# Editing a nanobody against Immunity protein 53

The target is Immunity protein 53 from an unclassified Pelosinus, possibly a single domain of it.

Target sequence: MNVIKLLEEWYISNCEGDWEHDWNVKIQSVDMLGWLISINLVDTRVDGKEFPVYKVERSVDDWVHCKVENSIFNGSGGAGNLEEILIVFITWLVKVDKNFRKKK

Starting nanobody, numbered sequentially along the chain: QVQLVESGGGLVRPGGSLRLSCAASGSIFKFMEMGWYRQAPGKQRELVARIFFVGFTDYADSVKGRFTISRDNAKNAVYLQMNSLKPEDTAVYYCNAVDILDLDAEYWGQGTQVTVSS

This is the structural model for those sequences.
């Protein structure tokens, strides 16, 4: 299963209660040199859970920076790092969302 | 396929220290959640420590403050620093890796014996 399908599964599972919120996931390219990802966590199962800041700089064009502030996951990275940003988020979900992707 | 090889086990006196190493080879290491489990004779295998590819860690309550898990993604290696060892820490220690994208893709090392005795 790929990271996009896992993000979809998580999104669906968190929307079971309240459809009226201005909740969204934003994925934007920036000047063809990078990516910005914004995920609103308000009223999700992971709102308020600790997120250790993830910062990796491998080169000027190969970097990822992810943090959670004010109930928003903010990920950014170089042009080739979109998948890594999403994997960082999914990894955190597996750690802190006890109902997501549990092994039997 | 991922292959895991543990090293660093041995015999140590109470209060001593050991450092376990787990070398991973094969495909796609950087997205793996890795950890150490242990099994004493007659007991169930239990989680000791776990580290996610992004650096999040979990520890069993019995080892918090004494054990430290760390990861070197450049070397495809995971380490367990064990300090203030007690006889109760005696067990075979197993390295474990799980692909976060496919939880059925789980791998185990062969185990390394740790014995804490006077």
């Amino acid at each position: 299963m790929n990271v996009i399908k896992l993000l979809e599964e998580w999104y669906i599972s968190n929307c079971e209660g309240d459809w009226e919120h201005d909740w969204n996931v934003k994925i934007q390219s920036v000047d063809m040199l990078g990516w910005l990802i914004s995920i609103n966590l308000v009223d999700t199962r992971v709102d308020g859970k600790e997120f250790p800041v993830y910062k990796v700089e491998r080169s000027v064009d190969d970097w990822v920076h992810c943090k959670v502030e004010n109930s928003i996951f903010n990920g950014s990275g170089g042009a080739g790092n979109l998948e890594e940003i999403l994997i960082v988020f999914i990894t955190w979900l597996v750690k802190v969302d006890k109902n997501f992707r549990k092994k039997k | 396929q991922v292959q895991l090889v543990e090293s660093g086990g041995g015999l140590v006196r109470p209060g001593g220290s050991l450092r376990l190493s787990c070398a991973a080879s094969g495909s796609i290491f950087k997205f793996m959640e890795m950890g150490w489990y242990r099994q004493a004779p007659g007991k169930q295998r239990e989680l000791v420590a776990r580290i996610f590819f992004v650096g999040f860690t979990d520890y069993a309550d019995s080892v918090k403050g004494r054990f430290t898990i760390s990861r070197d993604n450049a070397k495809n290696a995971v380490y367990l620093q064990m300090n203030s060892l007690k006889p109760e820490d005696t067990a075979v220690y197993y390295c474990n890796a799980v692909d976060i994208l496919d939880l059925d893709a789980e791998y185990w090392g062969q185990g390394t014996q740790v014995t804490v005795s006077s």

Every structure and outcome here is a computed prediction of how the two proteins meet, and none comes from a laboratory measurement.

## Candidate 1

Q: What happens when the starting nanobody receives p.Asp58Ala in CDR2 and p.Leu101Arg in CDR3?

A: The pair is computed to be unfavorable. Originally, binder Asp58 forms a salt bridge with target Lys95, and binder Leu101 rests against target Leu6. The edited nanobody has no reliable placement, so its contacts are unknown. Losing a charge pair could hurt, as could putting a charge beside a hydrophobic residue, but the two effects cannot be separated.

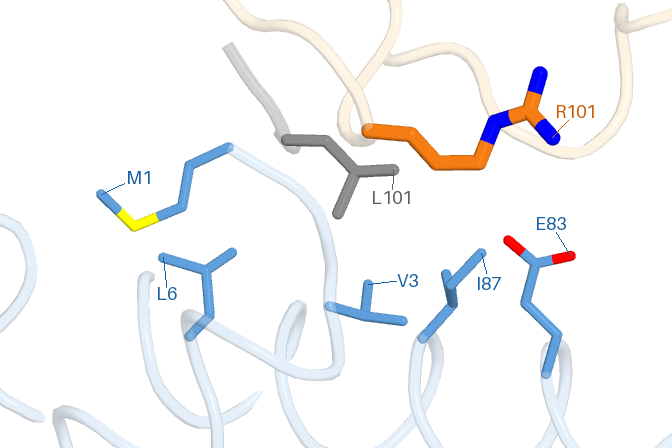
The p.Leu101Arg site near target Met1, Val3, Leu6, Glu83 and Ile87, with the old side chain gray, the new one orange and target residues blue. Only one of the repeated predictions is pictured each time, with dashes for its possible hydrogen bonds; the text counts only contacts that most of the models share.

## Candidate 2

Q: How does p.Asp58Tyr fare on its own?

A: It is computed to be unfavorable relative to the starting design, and again the complex cannot be placed with confidence. Tyrosine lacks the negative charge that pairs binder Asp58 with target Lys95. Both replacements tried here remove that charge, which suggests that the starting arrangement leans on the salt bridge.

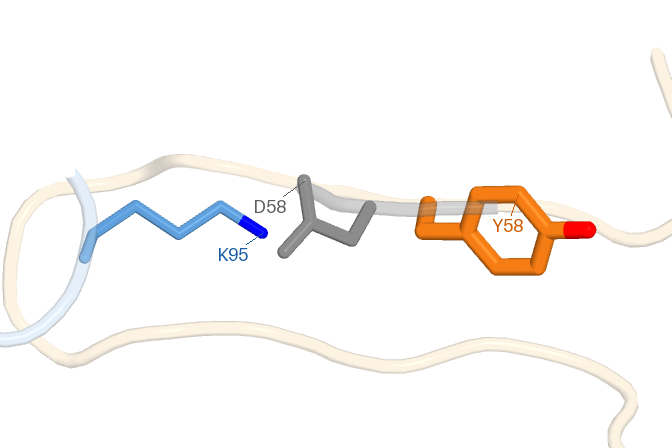
The p.Asp58Tyr site beside target Lys95.

## Candidate 3

Q: What does p.Phe56Ile do in CDR2?

A: The computed effect is unfavorable, so the starting design stands. Binder Phe56 lies against target Phe51, Pro52 and Trp92, a patch rich in rings. With isoleucine, no dependable pose emerges. A shorter, branched side chain is still hydrophobic, but probably cannot cover this patch as a flat ring does.

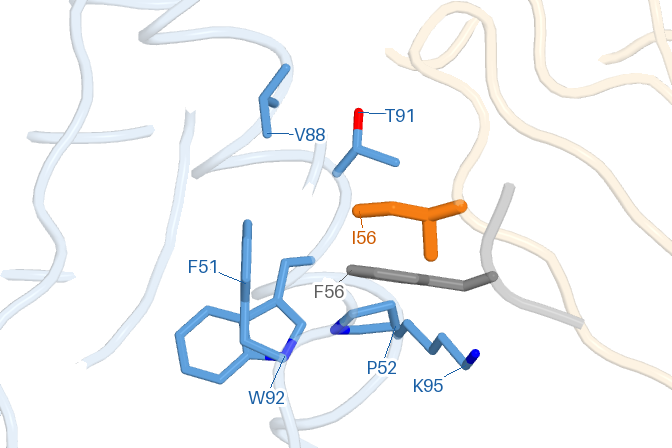
The p.Phe56Ile site with target Phe51, Pro52, Val88, Thr91, Trp92 and Lys95.

## Candidate 4

Q: And p.Phe56Trp at the same position?

A: This edit is computed to be favorable and gives the best design so far. Binder Trp56 retains the contacts with target Phe51, Pro52 and Trp92, and also reaches Val88, Thr91 and Lys95 on the helix. Nearby, binder Val54 loses its contact with target Thr91. Taken with the isoleucine result, this suggests that the site rewards a broad aromatic surface spanning the target's loop and helix.

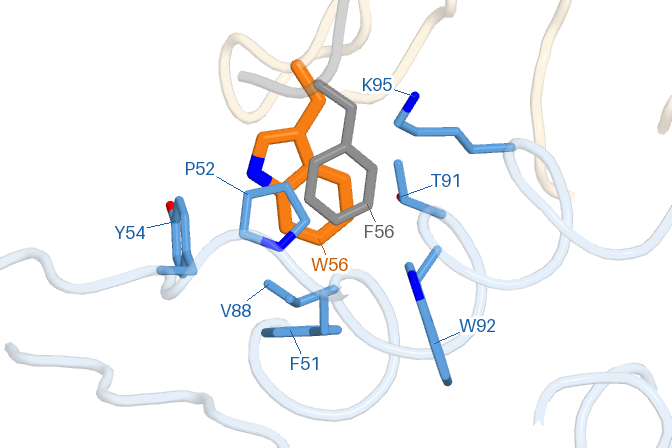
The p.Phe56Trp site among target Phe51, Pro52, Tyr54, Val88, Thr91, Trp92 and Lys95.

## Candidate 5

Q: With Trp56 in place, what follows from p.Phe52Thr and p.Phe53Pro in CDR2?

A: Together they are computed to be favorable, and both are carried forward. Binder Phe52 lies against target Thr91, Val94 and Lys95, while the smaller Thr52 keeps Thr91 and Lys95. Binder Phe53 only grazes target Tyr54, and Pro53 instead brushes Ile87 and Thr91.

Contacts shift elsewhere too. Binder Lys30 gains a salt bridge with target Glu83, and binder Val54 settles against target Val88 and Thr91. Target Lys95 loses its salt bridge with binder Asp58, its contact with binder Trp56 and its backbone hydrogen bond with binder Arg50. The Asp58 bridge is therefore dispensable in this arrangement. Removing two bulky rings may let the loop sit better on the helix, though neither edit can be credited alone.

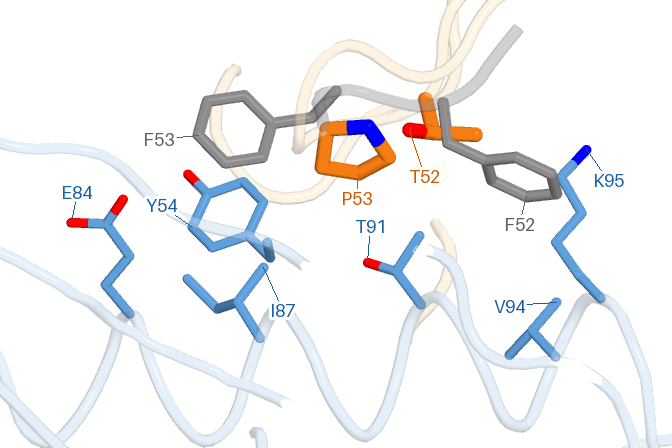
The p.Phe52Thr and p.Phe53Pro sites with target Tyr54, Glu84, Ile87, Thr91, Val94 and Lys95.

## Candidate 6

Q: How does p.Glu33Met in CDR1 compare with the best design so far?

A: The comparison is computed to be unfavorable, and Glu33 stays. Binder Glu33 forms a salt bridge with target Lys95, whereas methionine makes only glancing contact with target Val94. That is probably a poor exchange for a charge pair, especially now that binder Asp58 no longer engages the lysine.

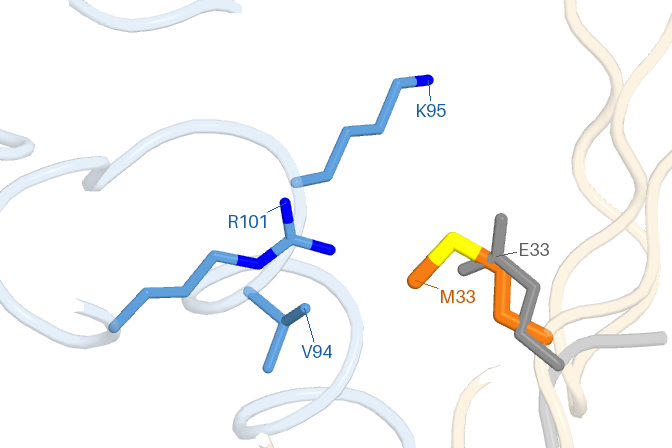
The p.Glu33Met site near target Val94, Lys95 and Arg101.

## Candidate 7

Q: What comes of p.Ala105Val in CDR3?

A: It is computed to be about neutral and is not kept. Neither alanine nor valine at binder position 105 touches the target consistently, so the added hydrophobic bulk appears to have nothing there to cover.

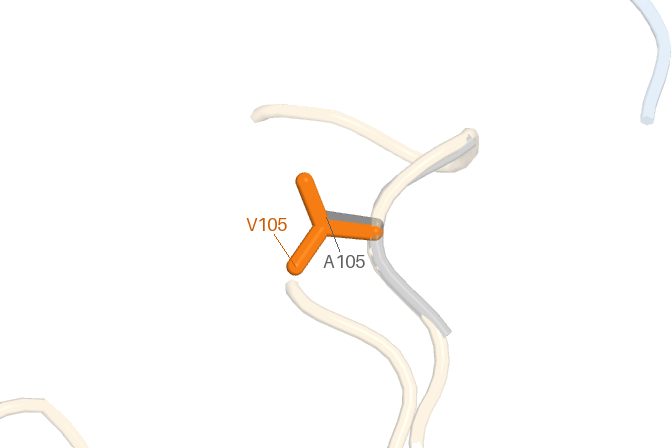
The p.Ala105Val site, with no target residue close enough to draw.

## Candidate 8

Q: What is the effect of p.Met32Leu in CDR1?

A: The edit is computed to be favorable, making this the best design so far. Neither Met32 nor Leu32 of the binder has a lasting contact with the target, so contacts do not explain the gain. The less flexible leucine might steady the loop between binder Phe31 and Glu33, which both meet the target, but that is conjecture.

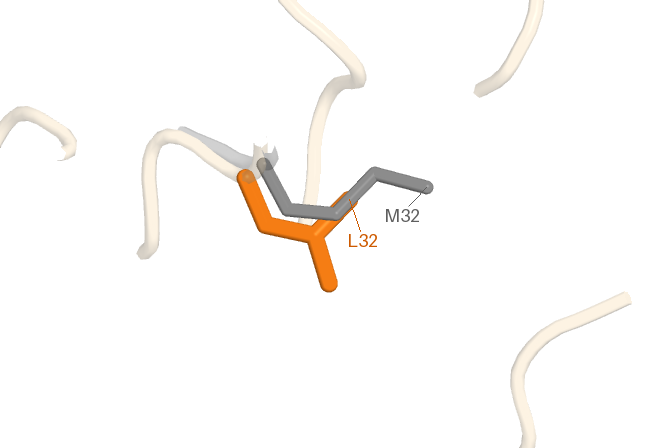
The p.Met32Leu site, with no target residue within drawing range.

## Candidate 9

Q: What does p.Ala105Val do now that Leu32 is present?

A: Once more the computed result is essentially unchanged, and alanine stays. Binder position 105 still makes no regular contact with the target with either side chain. The change in CDR1 gives this CDR3 position no apparent new role.

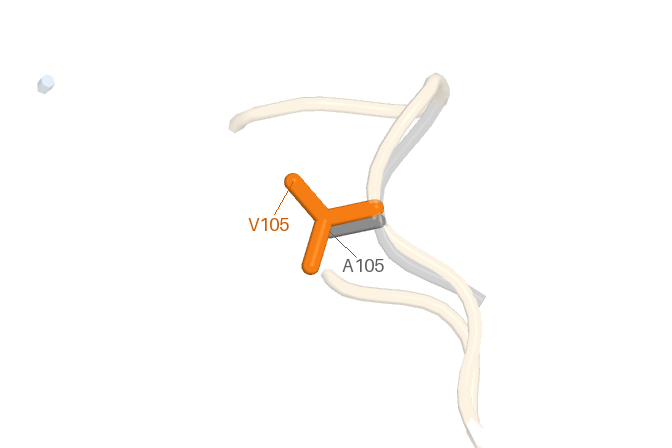
The p.Ala105Val site in the Leu32 design, with no target residue near enough to show.

## Candidate 10

Q: What about p.Asp104Phe, one position earlier in CDR3?

A: This is computed to be unfavorable and is dropped. Binder Asp104 just brushes target Lys103, while phenylalanine lies against both Lys103 and Lys104 at the target's C-terminus. More contact thus accompanies a poorer result. A charged and probably mobile tail may be an unrewarding partner for a large hydrophobic ring.

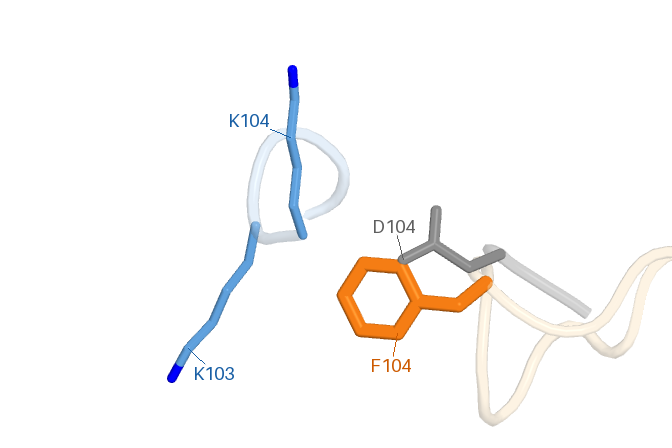
The p.Asp104Phe site beside target Lys103 and Lys104.

## Candidate 11

Q: Back in CDR2, how does p.Pro53His turn out?

A: It is computed to be strongly unfavorable, so proline is retained. Binder Pro53 lightly touches target Ile87 and Thr91, and histidine keeps only the faint Ile87 contact. Binder Trp56 gains target Tyr54, but binder Val54 loses target Ile87 and binder Leu101 loses target Met1. Since proline itself touches so little, its value may lie in its compact size and in restraining the backbone so that its neighbors sit well.

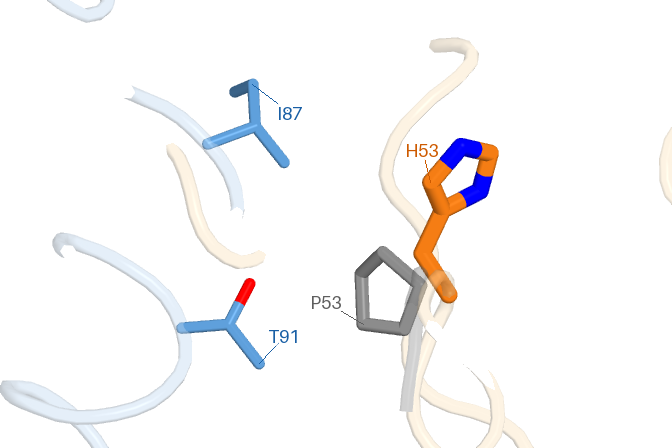
The p.Pro53His site near target Ile87 and Thr91.

## Candidate 12

Q: What does p.Ile100Ser do in CDR3?

A: The computed outcome is strongly unfavorable, and the edit is discarded. Binder Ile100 presses against target Thr91, on the helix face that CDR2 also uses. With serine, the nanobody has no trustworthy position on the target. A small polar side chain probably leaves a gap in the middle of the interface, where isoleucine supplies hydrophobic bulk.

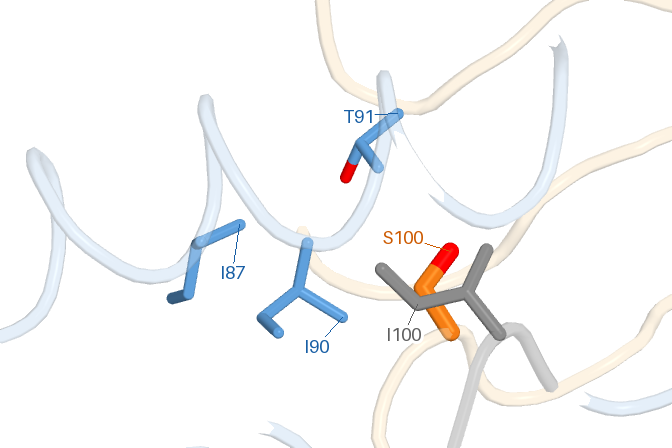
The p.Ile100Ser site with target Ile87, Ile90 and Thr91.

## Candidate 13

Q: What happens with p.Glu33Gln in CDR1 and p.Leu103Tyr in CDR3 together?

A: The combination is computed to be highly unfavorable, and neither edit is kept. Glutamine resembles binder Glu33 in shape but has no charge, and the salt bridge with target Lys95 gives way to no stable contact. Binder Leu103 lies against target Val94 and Arg101, while tyrosine keeps only Val94. The lost bridge echoes p.Glu33Met, although the tyrosine may share the blame.

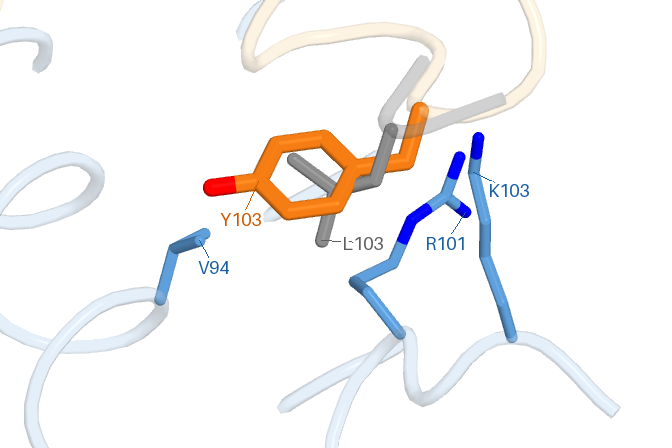
The p.Leu103Tyr site near target Val94, Arg101 and Lys103.

## Candidate 14

Q: How does p.Leu103Val do by itself?

A: It is computed to make little difference, so leucine remains. Binder Leu103 contacts target Val94 and Arg101, and valine exchanges Val94 for target Lys103 while keeping Arg101. Either aliphatic side chain can presumably rest against the hydrocarbon stems of these basic residues, and the Val94 contact does not seem essential.

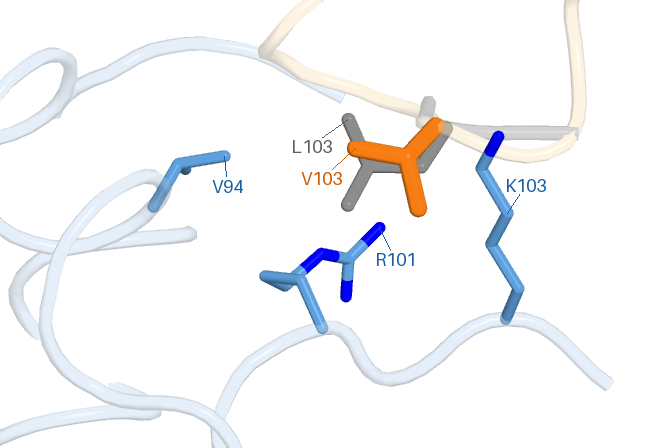
The p.Leu103Val site with target Val94, Arg101 and Lys103.

## Candidate 15

Q: What results from p.Lys30Gly in CDR1 with p.Asp102Leu in CDR3?

A: A large unfavorable change is computed, and both edits are set aside. Binder Lys30 pairs with target Glu83, binder Asp102 grazes target Arg101, and neither replacement holds a contact. Binder Trp56 picks up target Tyr54, but binder Leu101 loses target Met1 and binder Leu103 loses target Val94. Each edit removes a charge near an opposite one, and glycine may also loosen CDR1, so the cause cannot be assigned to either.

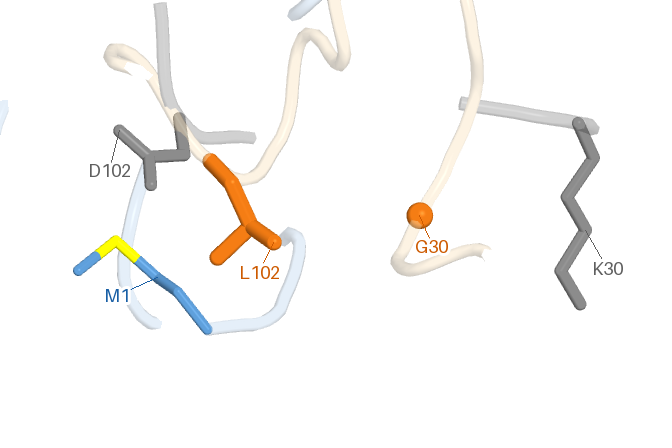
The p.Lys30Gly and p.Asp102Leu sites with target Met1, showing the old binder laid onto the new pose.

## Candidate 16

Q: How do p.Val54Ile in CDR2 and p.Asp99Gly in CDR3 fare as a pair?

A: They are computed to be strongly unfavorable and are not adopted. Binder Val54 nestles among target Tyr54, Ile87, Val88 and Thr91. Isoleucine is larger yet loses Ile87, and binder Trp56 loses target Phe51 and Val88, which hints at crowding. Binder position 99 has no persistent target contact before or after, though glycine could make CDR3 more flexible. Either edit may contribute.

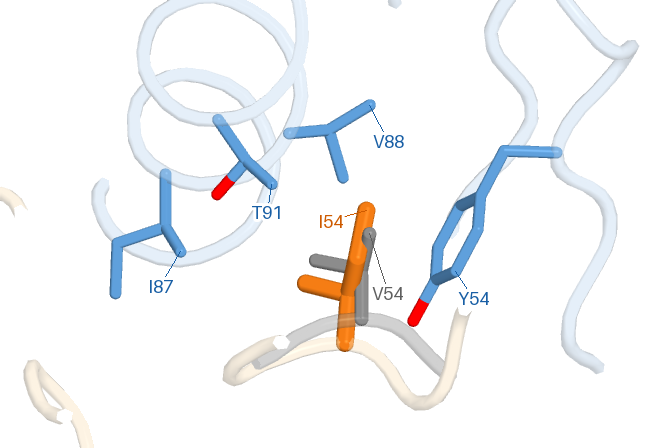
The p.Val54Ile site among target Tyr54, Ile87, Val88 and Thr91.

## Candidate 17

Q: What is the outcome of p.Asp104Gln in CDR3?

A: The edit is computed to be roughly neutral, and aspartate stays. The faint contact between binder Asp104 and target Lys103 disappears with glutamine. Since the charge can go at little cost, the earlier penalty for phenylalanine more likely reflects its bulk or hydrophobicity.

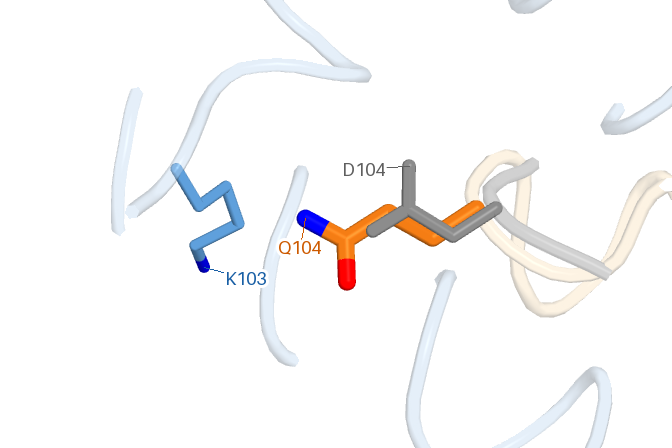
The p.Asp104Gln site near target Lys103.

## Candidate 18

Q: What happens when p.Val54Ile is combined with p.Leu101Met in CDR3?

A: This pairing is computed to be highly unfavorable and is not carried forward. Binder Ile54 again lacks the contact that valine makes with target Ile87, and binder Trp56 again loses target Val88. Binder Leu101 covers target Met1, Asn2, Val3 and Leu6 and makes a backbone hydrogen bond with target Arg101. Methionine gives up Met1 and that bond. The repeated losses around position 54 cast suspicion on isoleucine, but it is never tested alone.

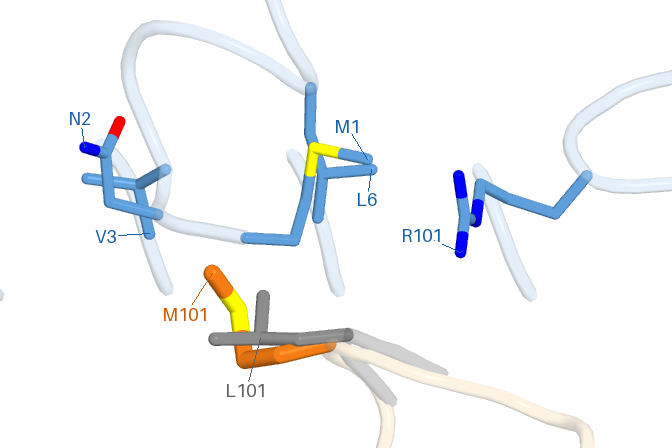
The p.Leu101Met site with target Met1, Asn2, Val3, Leu6 and Arg101.

## What the predictions favor

The best design overall is candidate 8, which carries p.Met32Leu, p.Phe52Thr, p.Phe53Pro and p.Phe56Trp. It is computed to be far more favorable than the start, and its interface is predicted with moderate confidence.

Final sequence: QVQLVESGGGLVRPGGSLRLSCAASGSIFKFLEMGWYRQAPGKQRELVARITPVGWTDYADSVKGRFTISRDNAKNAVYLQMNSLKPEDTAVYYCNAVDILDLDAEYWGQGTQVTVSS

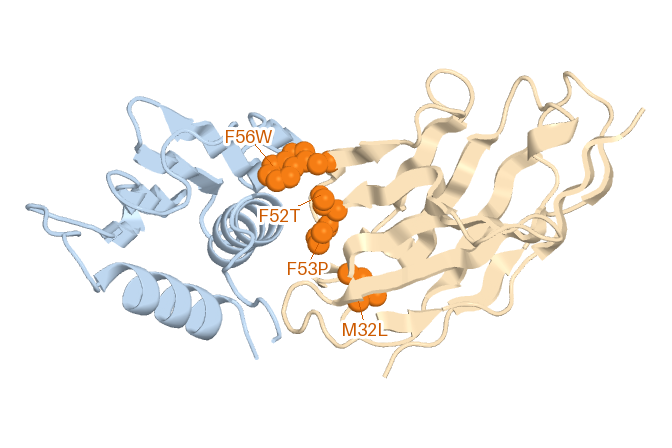
The whole final complex, with the target pale blue, the binder pale orange and the side chains that differ from the start as orange spheres.

The predictions favor a binder that covers the target's helix face from Ile87 to Lys95. A broad aromatic side chain at binder position 56, tryptophan being the best tried, links that helix to target Phe51 and Pro52. Binder Phe31, Val54 and Ile100 supply hydrophobic contact around target Ile87 and Thr91. Compact Thr52 and Pro53 are favored as a pair, and Leu32 helps without touching the target.

At the edges, the favored design places a negative charge at binder position 33 against target Lys95, and a positive one at position 30 against target Glu83. Binder Leu101 covers the target's N-terminus, and either leucine or valine serves at binder position 103.

In the binder, the predictions argue against isoleucine at 56, histidine at 53, serine at 100, phenylalanine at 104 and losing the charge at 33. They also caution against enlarging Val54, replacing Leu101 or removing the charges at 30 and 102, though that evidence comes only from combined edits.